Nanobody Substitutions Against the Flagellar Chaperone FliS

The target is the flagellar secretion chaperone FliS from Opitutaceae.

Target sequence: MNHAHEFARIYQAQAVLTTNPGNLVLMLYDGATRFINQAIDADSESDETVRIQRMHTYIVKAQNILIELRANLDFNAGGDYARDLDRLYDYYIRRLMQANLQKSTEPLNEVIGLLGQLRSGWAEMLLKQSANEPVCSVA

Starting nanobody, numbered straight along the chain: QVQLVESGGGLVRTGGSLRLSCAASGSISGFNAFKWYRQAPGLQREWIATILPFDIVEYASSVEGRFTGSRENEETVYLYLNNLEPEDTAVYYCEVSVIRTGASYWGQGTQVTVSS

Every structure and every verdict on binding below is computed; none comes from an experiment.

What happens when T50, in the binder's CDR2, gives way to a large aromatic ring in the variant T50F?

Prediction: the substitution is predicted to be harmful, by a plain margin. The binder's T50 sits against the target's M27, while F50 has no reliable modelled placement. The ring is probably too bulky for the space a threonine fills. F50 is dropped, as is every later substitution that falls below the best design so far.

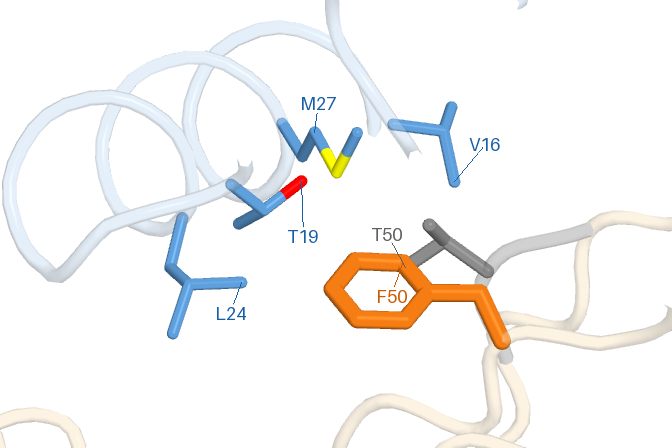
Close-up of T50F, with the old side chain gray, the new one orange, and the target's V16, T19, L24 and M27 blue. These views use one predicted model apiece and draw its polar contacts as dashes; the discussion ignores those that don't recur across predictions.

T101 lies in the binder's CDR3. What does a long, positively charged side chain do there, in T101R?

Prediction: computed binding goes down sharply. T101 has only a slight contact with the target's Q12, and the model cannot place R101 with confidence. So little contact is at stake that the contacts don't explain the size of the drop.

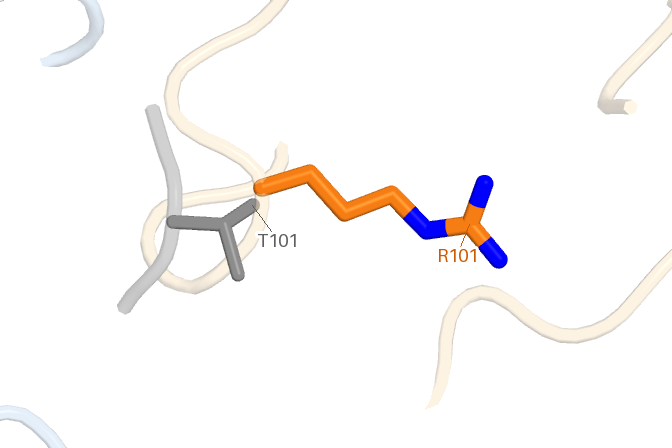
Close-up of T101R, in which no target residue is close enough to be drawn.

How does the binder fare when the CDR2 aromatic F54 is trimmed to a small aliphatic residue, in F54V?

Prediction: this variant is expected to be a much weaker binder. F54 touches the target's L28, N64, I65 and E68, and no dependable pose emerges with V54. Valine is smaller and has no ring, so it likely cannot cover the same surface.

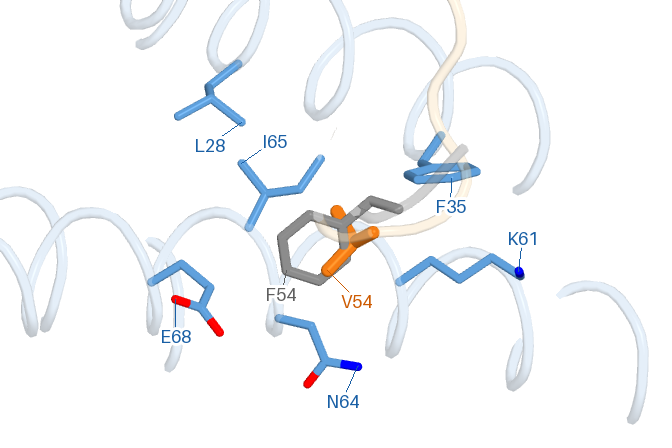
Close-up of F54V, with the target's L28, F35, K61, N64, I65 and E68.

The next variant makes three substitutions, I56L in CDR2 with V98N and R100P in CDR3: I56L+V98N+R100P. Is the combination an improvement?

Prediction: no, predicted affinity is far lower. In the best design so far, I56 lies against the target's M27, L28 and G31, R100 makes a hydrogen bond from its backbone to N72, and V98 has no steady contact. None of the three replacements is placed reliably, and nothing here separates their effects.

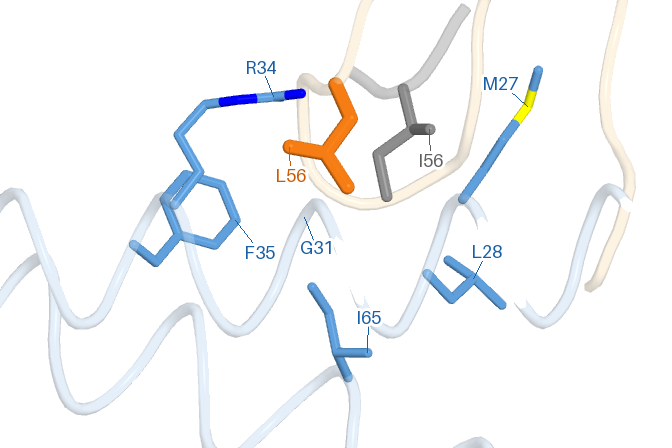
Close-up of I56L, with the target's M27, L28, G31, R34, F35 and I65.

What if D55 in CDR2 loses its charge while two CDR3 residues become tyrosines, in D55N+I99Y+T101Y?

Prediction: the trio is predicted to weaken binding by a large margin. Of the three original residues, only I99 has firm contacts, with the target's L24 and N72. T101 meets Q12 lightly, and D55 has no steady partner. The new side chains lack a trustworthy pose, and the fault cannot be pinned on any one of them.

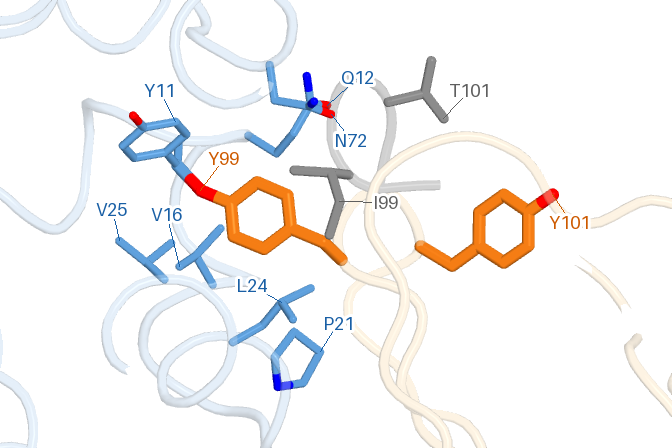
Close-up of I99Y and T101Y, with the target's Y11, Q12, V16, P21, L24, V25 and N72.

E58S+V98I+I99L removes a charge from CDR2 and exchanges one aliphatic residue for another at two CDR3 positions. Does so mild a set of changes matter?

Prediction: it does, and computed binding falls steeply. E58 rests on the target's M27 and I99 on L24 and N72, whereas V98 has no steady contact. With the substitutions in, none of these positions is modelled confidently. The contacts don't show which change is responsible.

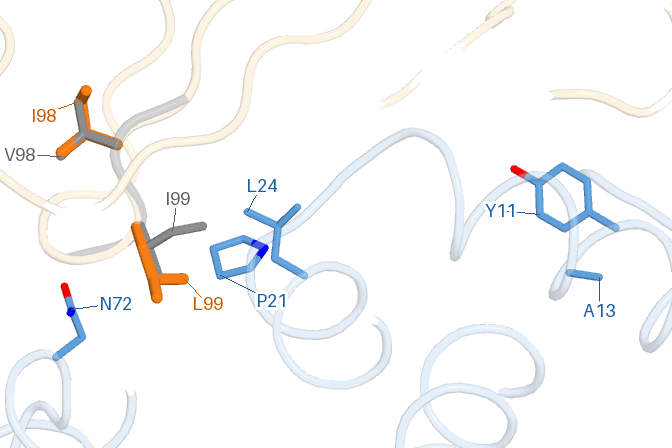
Close-up of I99L and V98I, with the target's Y11, A13, P21, L24 and N72.

K35 sits in CDR1. What follows from exchanging one positive side chain for another, in K35R?

Prediction: the substitution is predicted to be helpful, by a plain margin, and R35 is carried forward. K35 lightly meets the target's L17, T19 and N20; R35 lightly meets V16, T19, P21, G22 and L24. Elsewhere, the binder's S97 gains V16 and I99 gains L17. Arginine keeps the charge and is larger, which may help it meet more of the target.

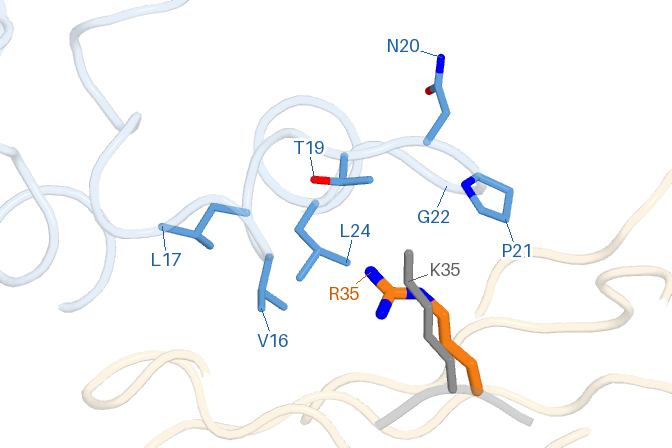
Close-up of K35R, with the target's V16, L17, T19, N20, P21, G22 and L24.

With R35 in place, can the binder take three larger side chains at once, one in CDR2 and two in CDR3, as T50M+I99F+G102F?

Prediction: this variant is expected to be a far weaker binder. T50 still sits against the target's M27, I99 now reaches Q14, V16, L17 and L24, and G102 just meets V16. All three replacements lose a confident placement. Crowding is a likely cause, though the variant cannot say at which position.

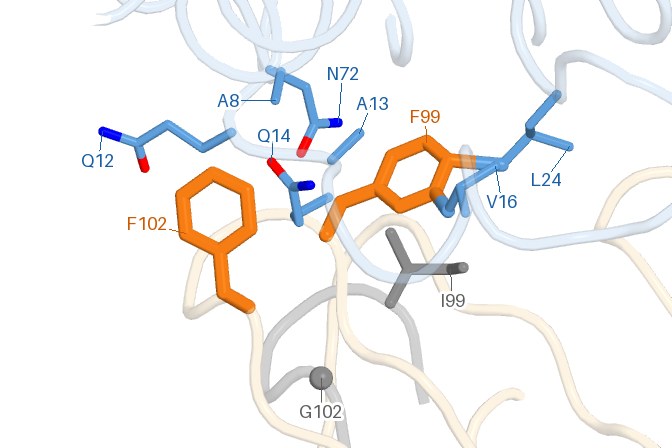
Close-up of I99F and G102F, with the target's A8, Q12, A13, Q14, V16, L24 and N72.

How does R35L+T50W+E58I, which removes two charged side chains and adds a large aromatic one, compare with the best design so far?

Prediction: predicted affinity is much lower. R35 has its light contacts with the target's V16, T19, P21, G22 and L24, while T50 and E58 both lie against M27. No replacement settles into a reliable pose. Losing the charge of R35 may contribute, but the three effects stay tangled.

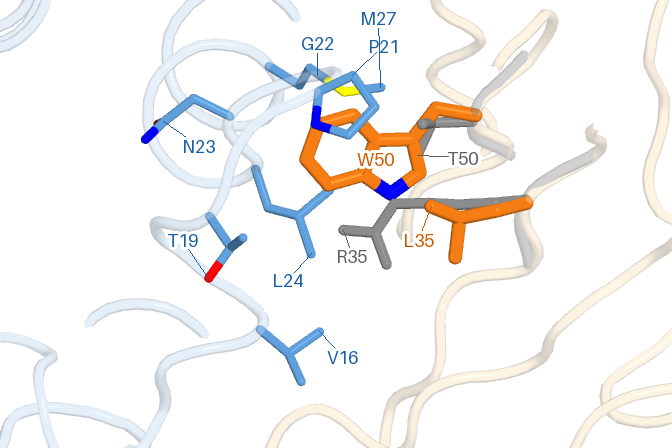
T50W and R35L laid onto the earlier design's pose, with the target's V16, T19, P21, G22, N23, L24 and M27.

Now a proline enters CDR2 alongside two modest CDR3 changes, in V57P+S97T+I99L. Is this set tolerated?

Prediction: the combination is predicted to be harmful, and severely so. V57 has a slight contact with the target's M27, S97 touches V16, and I99 spans Q14, V16, L17 and L24. The model trusts no position for P57, T97 or L99. Which substitution does the damage is left open.

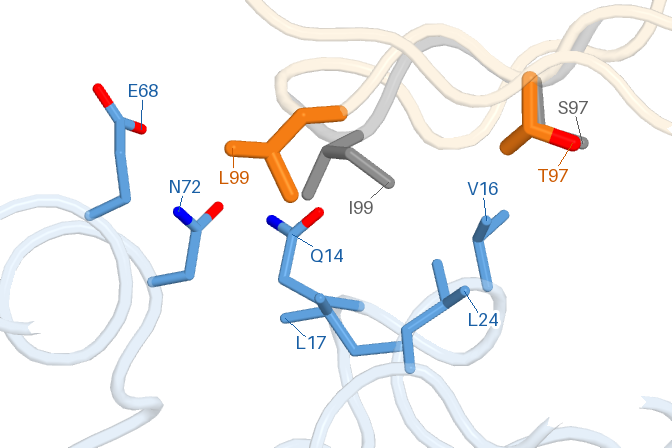
I99L and S97T laid onto the earlier design's pose, with the target's Q14, V16, L17, L24, E68 and N72.

F31 is an aromatic residue in CDR1. What does the smaller, aliphatic side chain of F31V do in its place?

Prediction: the substitution is predicted to weaken binding greatly. F31 contacts the target's L28 and E68, and V31 gets no dependable placement. The likely loss is the broad face of the ring, which valine is too small to replace.

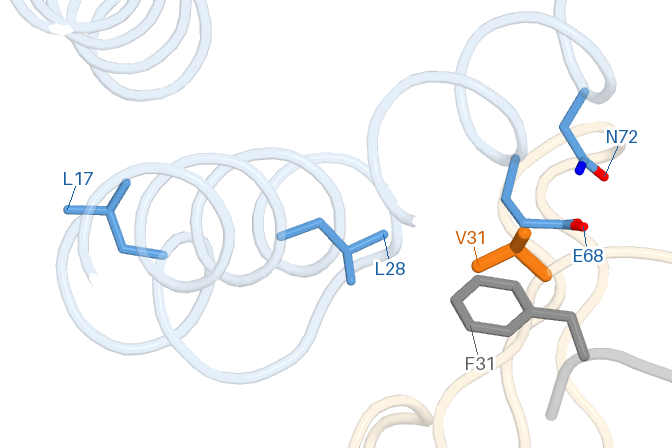
Close-up of F31V, with the target's L17, L28, E68 and N72.

At position 99 in CDR3, what happens when a polar side chain replaces the greasy one, in I99Q?

Prediction: computed binding drops by a large margin. I99 lies against the target's Q14, V16, L17 and L24, and Q99 cannot be placed with any confidence. Three of those four neighbours are hydrophobic, so a polar amide is probably a poor match.

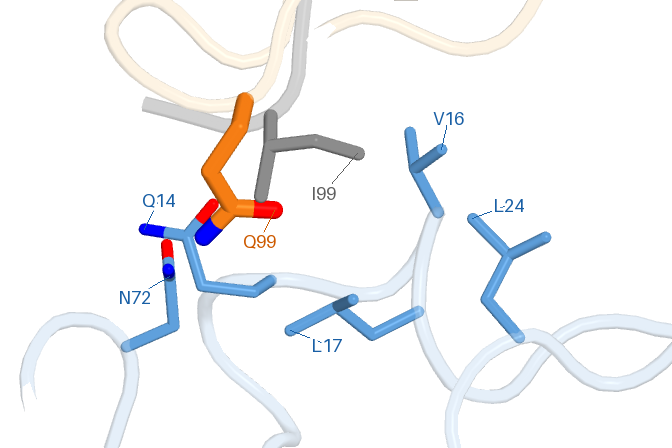
I99Q laid onto the earlier design's pose, with the target's Q14, V16, L17, L24 and N72.

L52R puts a positive charge in the middle of CDR2. How does the binder respond?

Prediction: this is expected to be a far weaker binder. L52 rests on the target's L24, M27 and L28, all hydrophobic, and the modelled pose of R52 is not reliable. A charged group likely pays a price for being buried against such a surface.

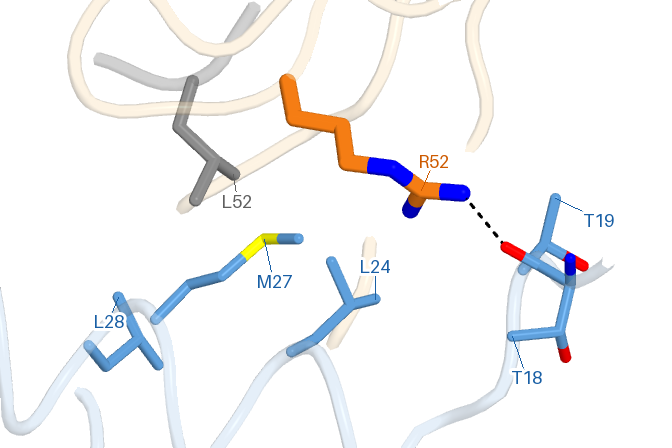
Close-up of L52R, with the target's T18, T19, L24, M27 and L28.

Could aromatic side chains do the work at three positions together, two in CDR2 and one in CDR3, as L52Y+E58W+I99Y?

Prediction: predicted affinity is much lower with all three. L52 meets the target's L24, M27 and L28, E58 meets M27, and I99 meets Q14, V16, L17 and L24. None of the aromatic replacements has a pose to rely on. Their bulk may be too much here, but no single one can be blamed.

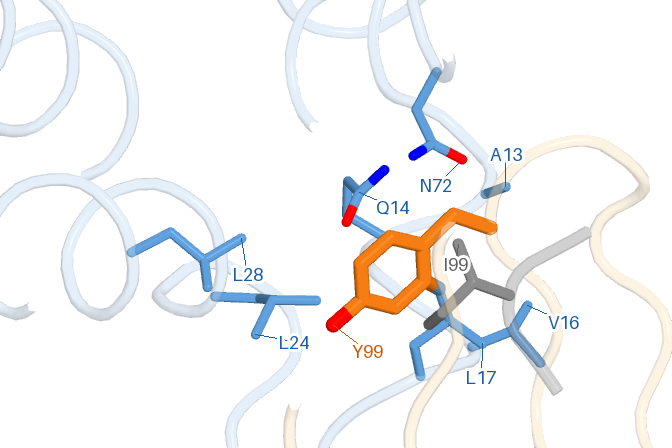
Close-up of I99Y, with the target's A13, Q14, V16, L17, L24, L28 and N72.

E58K+S97L+I99L reverses a charge in CDR2 and places two leucines in CDR3. Where does that leave the binder?

Prediction: the trio is predicted to strengthen binding, by a plain margin, and all three substitutions are carried forward. K58 keeps the contact with the target's M27. L97 touches P21 and L24 where S97 touched V16, and L99 touches Q14, L24 and N72. The whole pose shifts: the binder's R100 gains a side-chain hydrogen bond to the backbone of L73, while W47 loses P21. The larger, greasier L97 plausibly helps, but the gain belongs to the set.

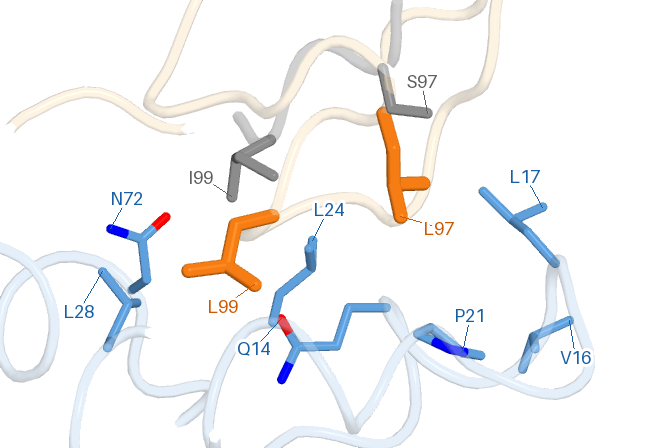
Close-up of I99L and S97L, with the target's Q14, V16, L17, P21, L24, L28 and N72.

R100 in CDR3 is next. What does a shorter side chain, only weakly basic, do in R100H?

Prediction: the substitution is predicted to be harmful, though the drop is plain rather than large. The side chain of R100 hydrogen-bonds to the backbone of the target's A71 and L73. In the variant those bonds are gone, and the backbone of H100 bonds to Q12 instead. Histidine is probably too short to replace what arginine does.

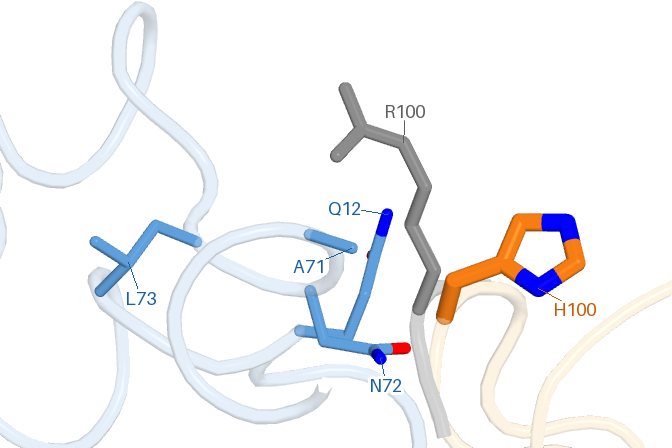
Close-up of R100H, with the target's Q12, A71, N72 and L73.

L99 is now the CDR3 residue at position 99. Does a polar ring serve there, in L99H?

Prediction: computed binding goes down by a large margin. L99 sits against the target's Q14, L24 and N72, and H99 has no trustworthy pose. As with Q99, the likely trouble is a polar group where a greasy one had been.

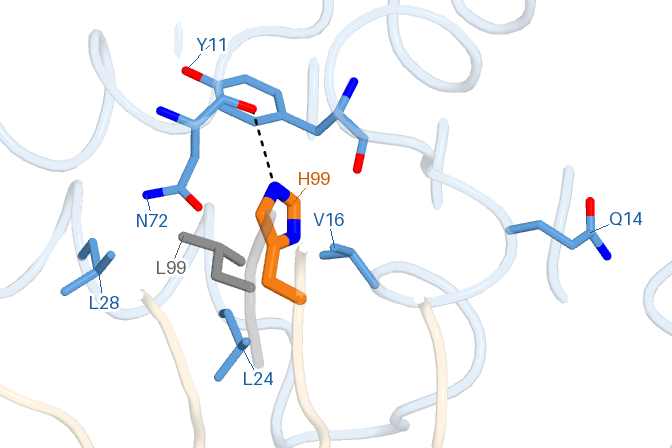
Close-up of L99H, with the target's Y11, Q14, V16, L24, L28 and N72.

V57P returns, this time alone. What does the proline do by itself in CDR2?

Prediction: on its own it is predicted to weaken binding severely. V57 has just a slight contact with the target's M27, so lost contact explains little, and P57 is not placed reliably. Proline's rigid ring may disturb the loop. The earlier set containing V57P also fell, which fits, though its other two substitutions remain untested alone in that background.

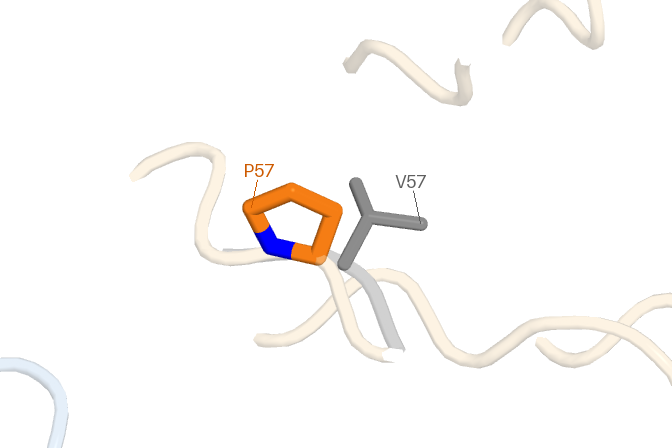
Close-up of V57P, in which no target residue is close enough to be drawn.

The best design overall is therefore the start plus K35R+E58K+S97L+I99L. It is predicted to bind far better than the start, with moderate confidence in its modelled interface.

Final nanobody: QVQLVESGGGLVRTGGSLRLSCAASGSISGFNAFRWYRQAPGLQREWIATILPFDIVKYASSVEGRFTGSRENEETVYLYLNNLEPEDTAVYYCEVLVLRTGASYWGQGTQVTVSS

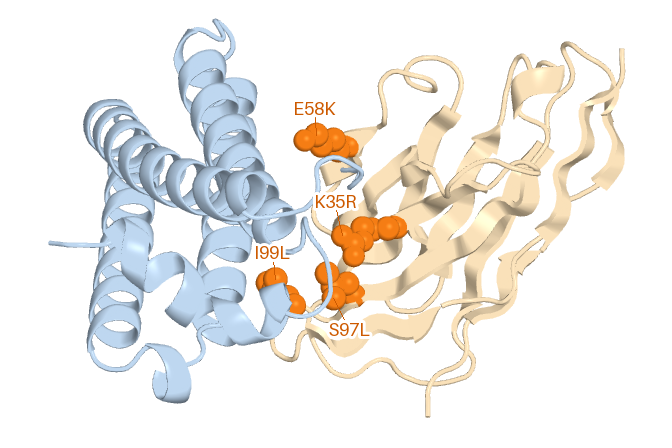
The whole final complex, with the target pale blue, the binder pale orange, and the side chains that differ from the start shown as orange spheres.

What this target appears to want is a greasy, well-fitted surface with polar contacts around it. The predictions favor keeping aromatic rings at the binder's F31 and F54, which meet the target's L28 and E68, with F54 also reaching N64 and I65. They favor a leucine at position 52, against M27 and L28, and the small T50 beside M27: F50 is worse alone, and larger residues there appear only in sets that fail. I56 also lies on M27, L28 and G31, but its one replacement comes in a failed set, so its own weight is unknown.

In CDR3, position 99 favors an aliphatic side chain. Polar Q99 and H99 each fail alone, and aromatic residues fail in combination. Leucine there falls in two sets and succeeds in a third, so its value seems to depend on its surroundings. L97 and K58 belong to that same successful set, and their separate shares are unknown.

Among charged positions, R35 is the one gain seen in isolation, and R100 is favored for its bonds to the backbone of A71 and L73. D55 forms a salt bridge with the target's K61 in the final model, which is a reason to keep it, though it is never tested alone.

The predictions advise against a charge at position 52, a proline at 57 and an arginine at 101. The last two cost far more than their slight contacts suggest, a reminder that a residue can matter without touching the target much.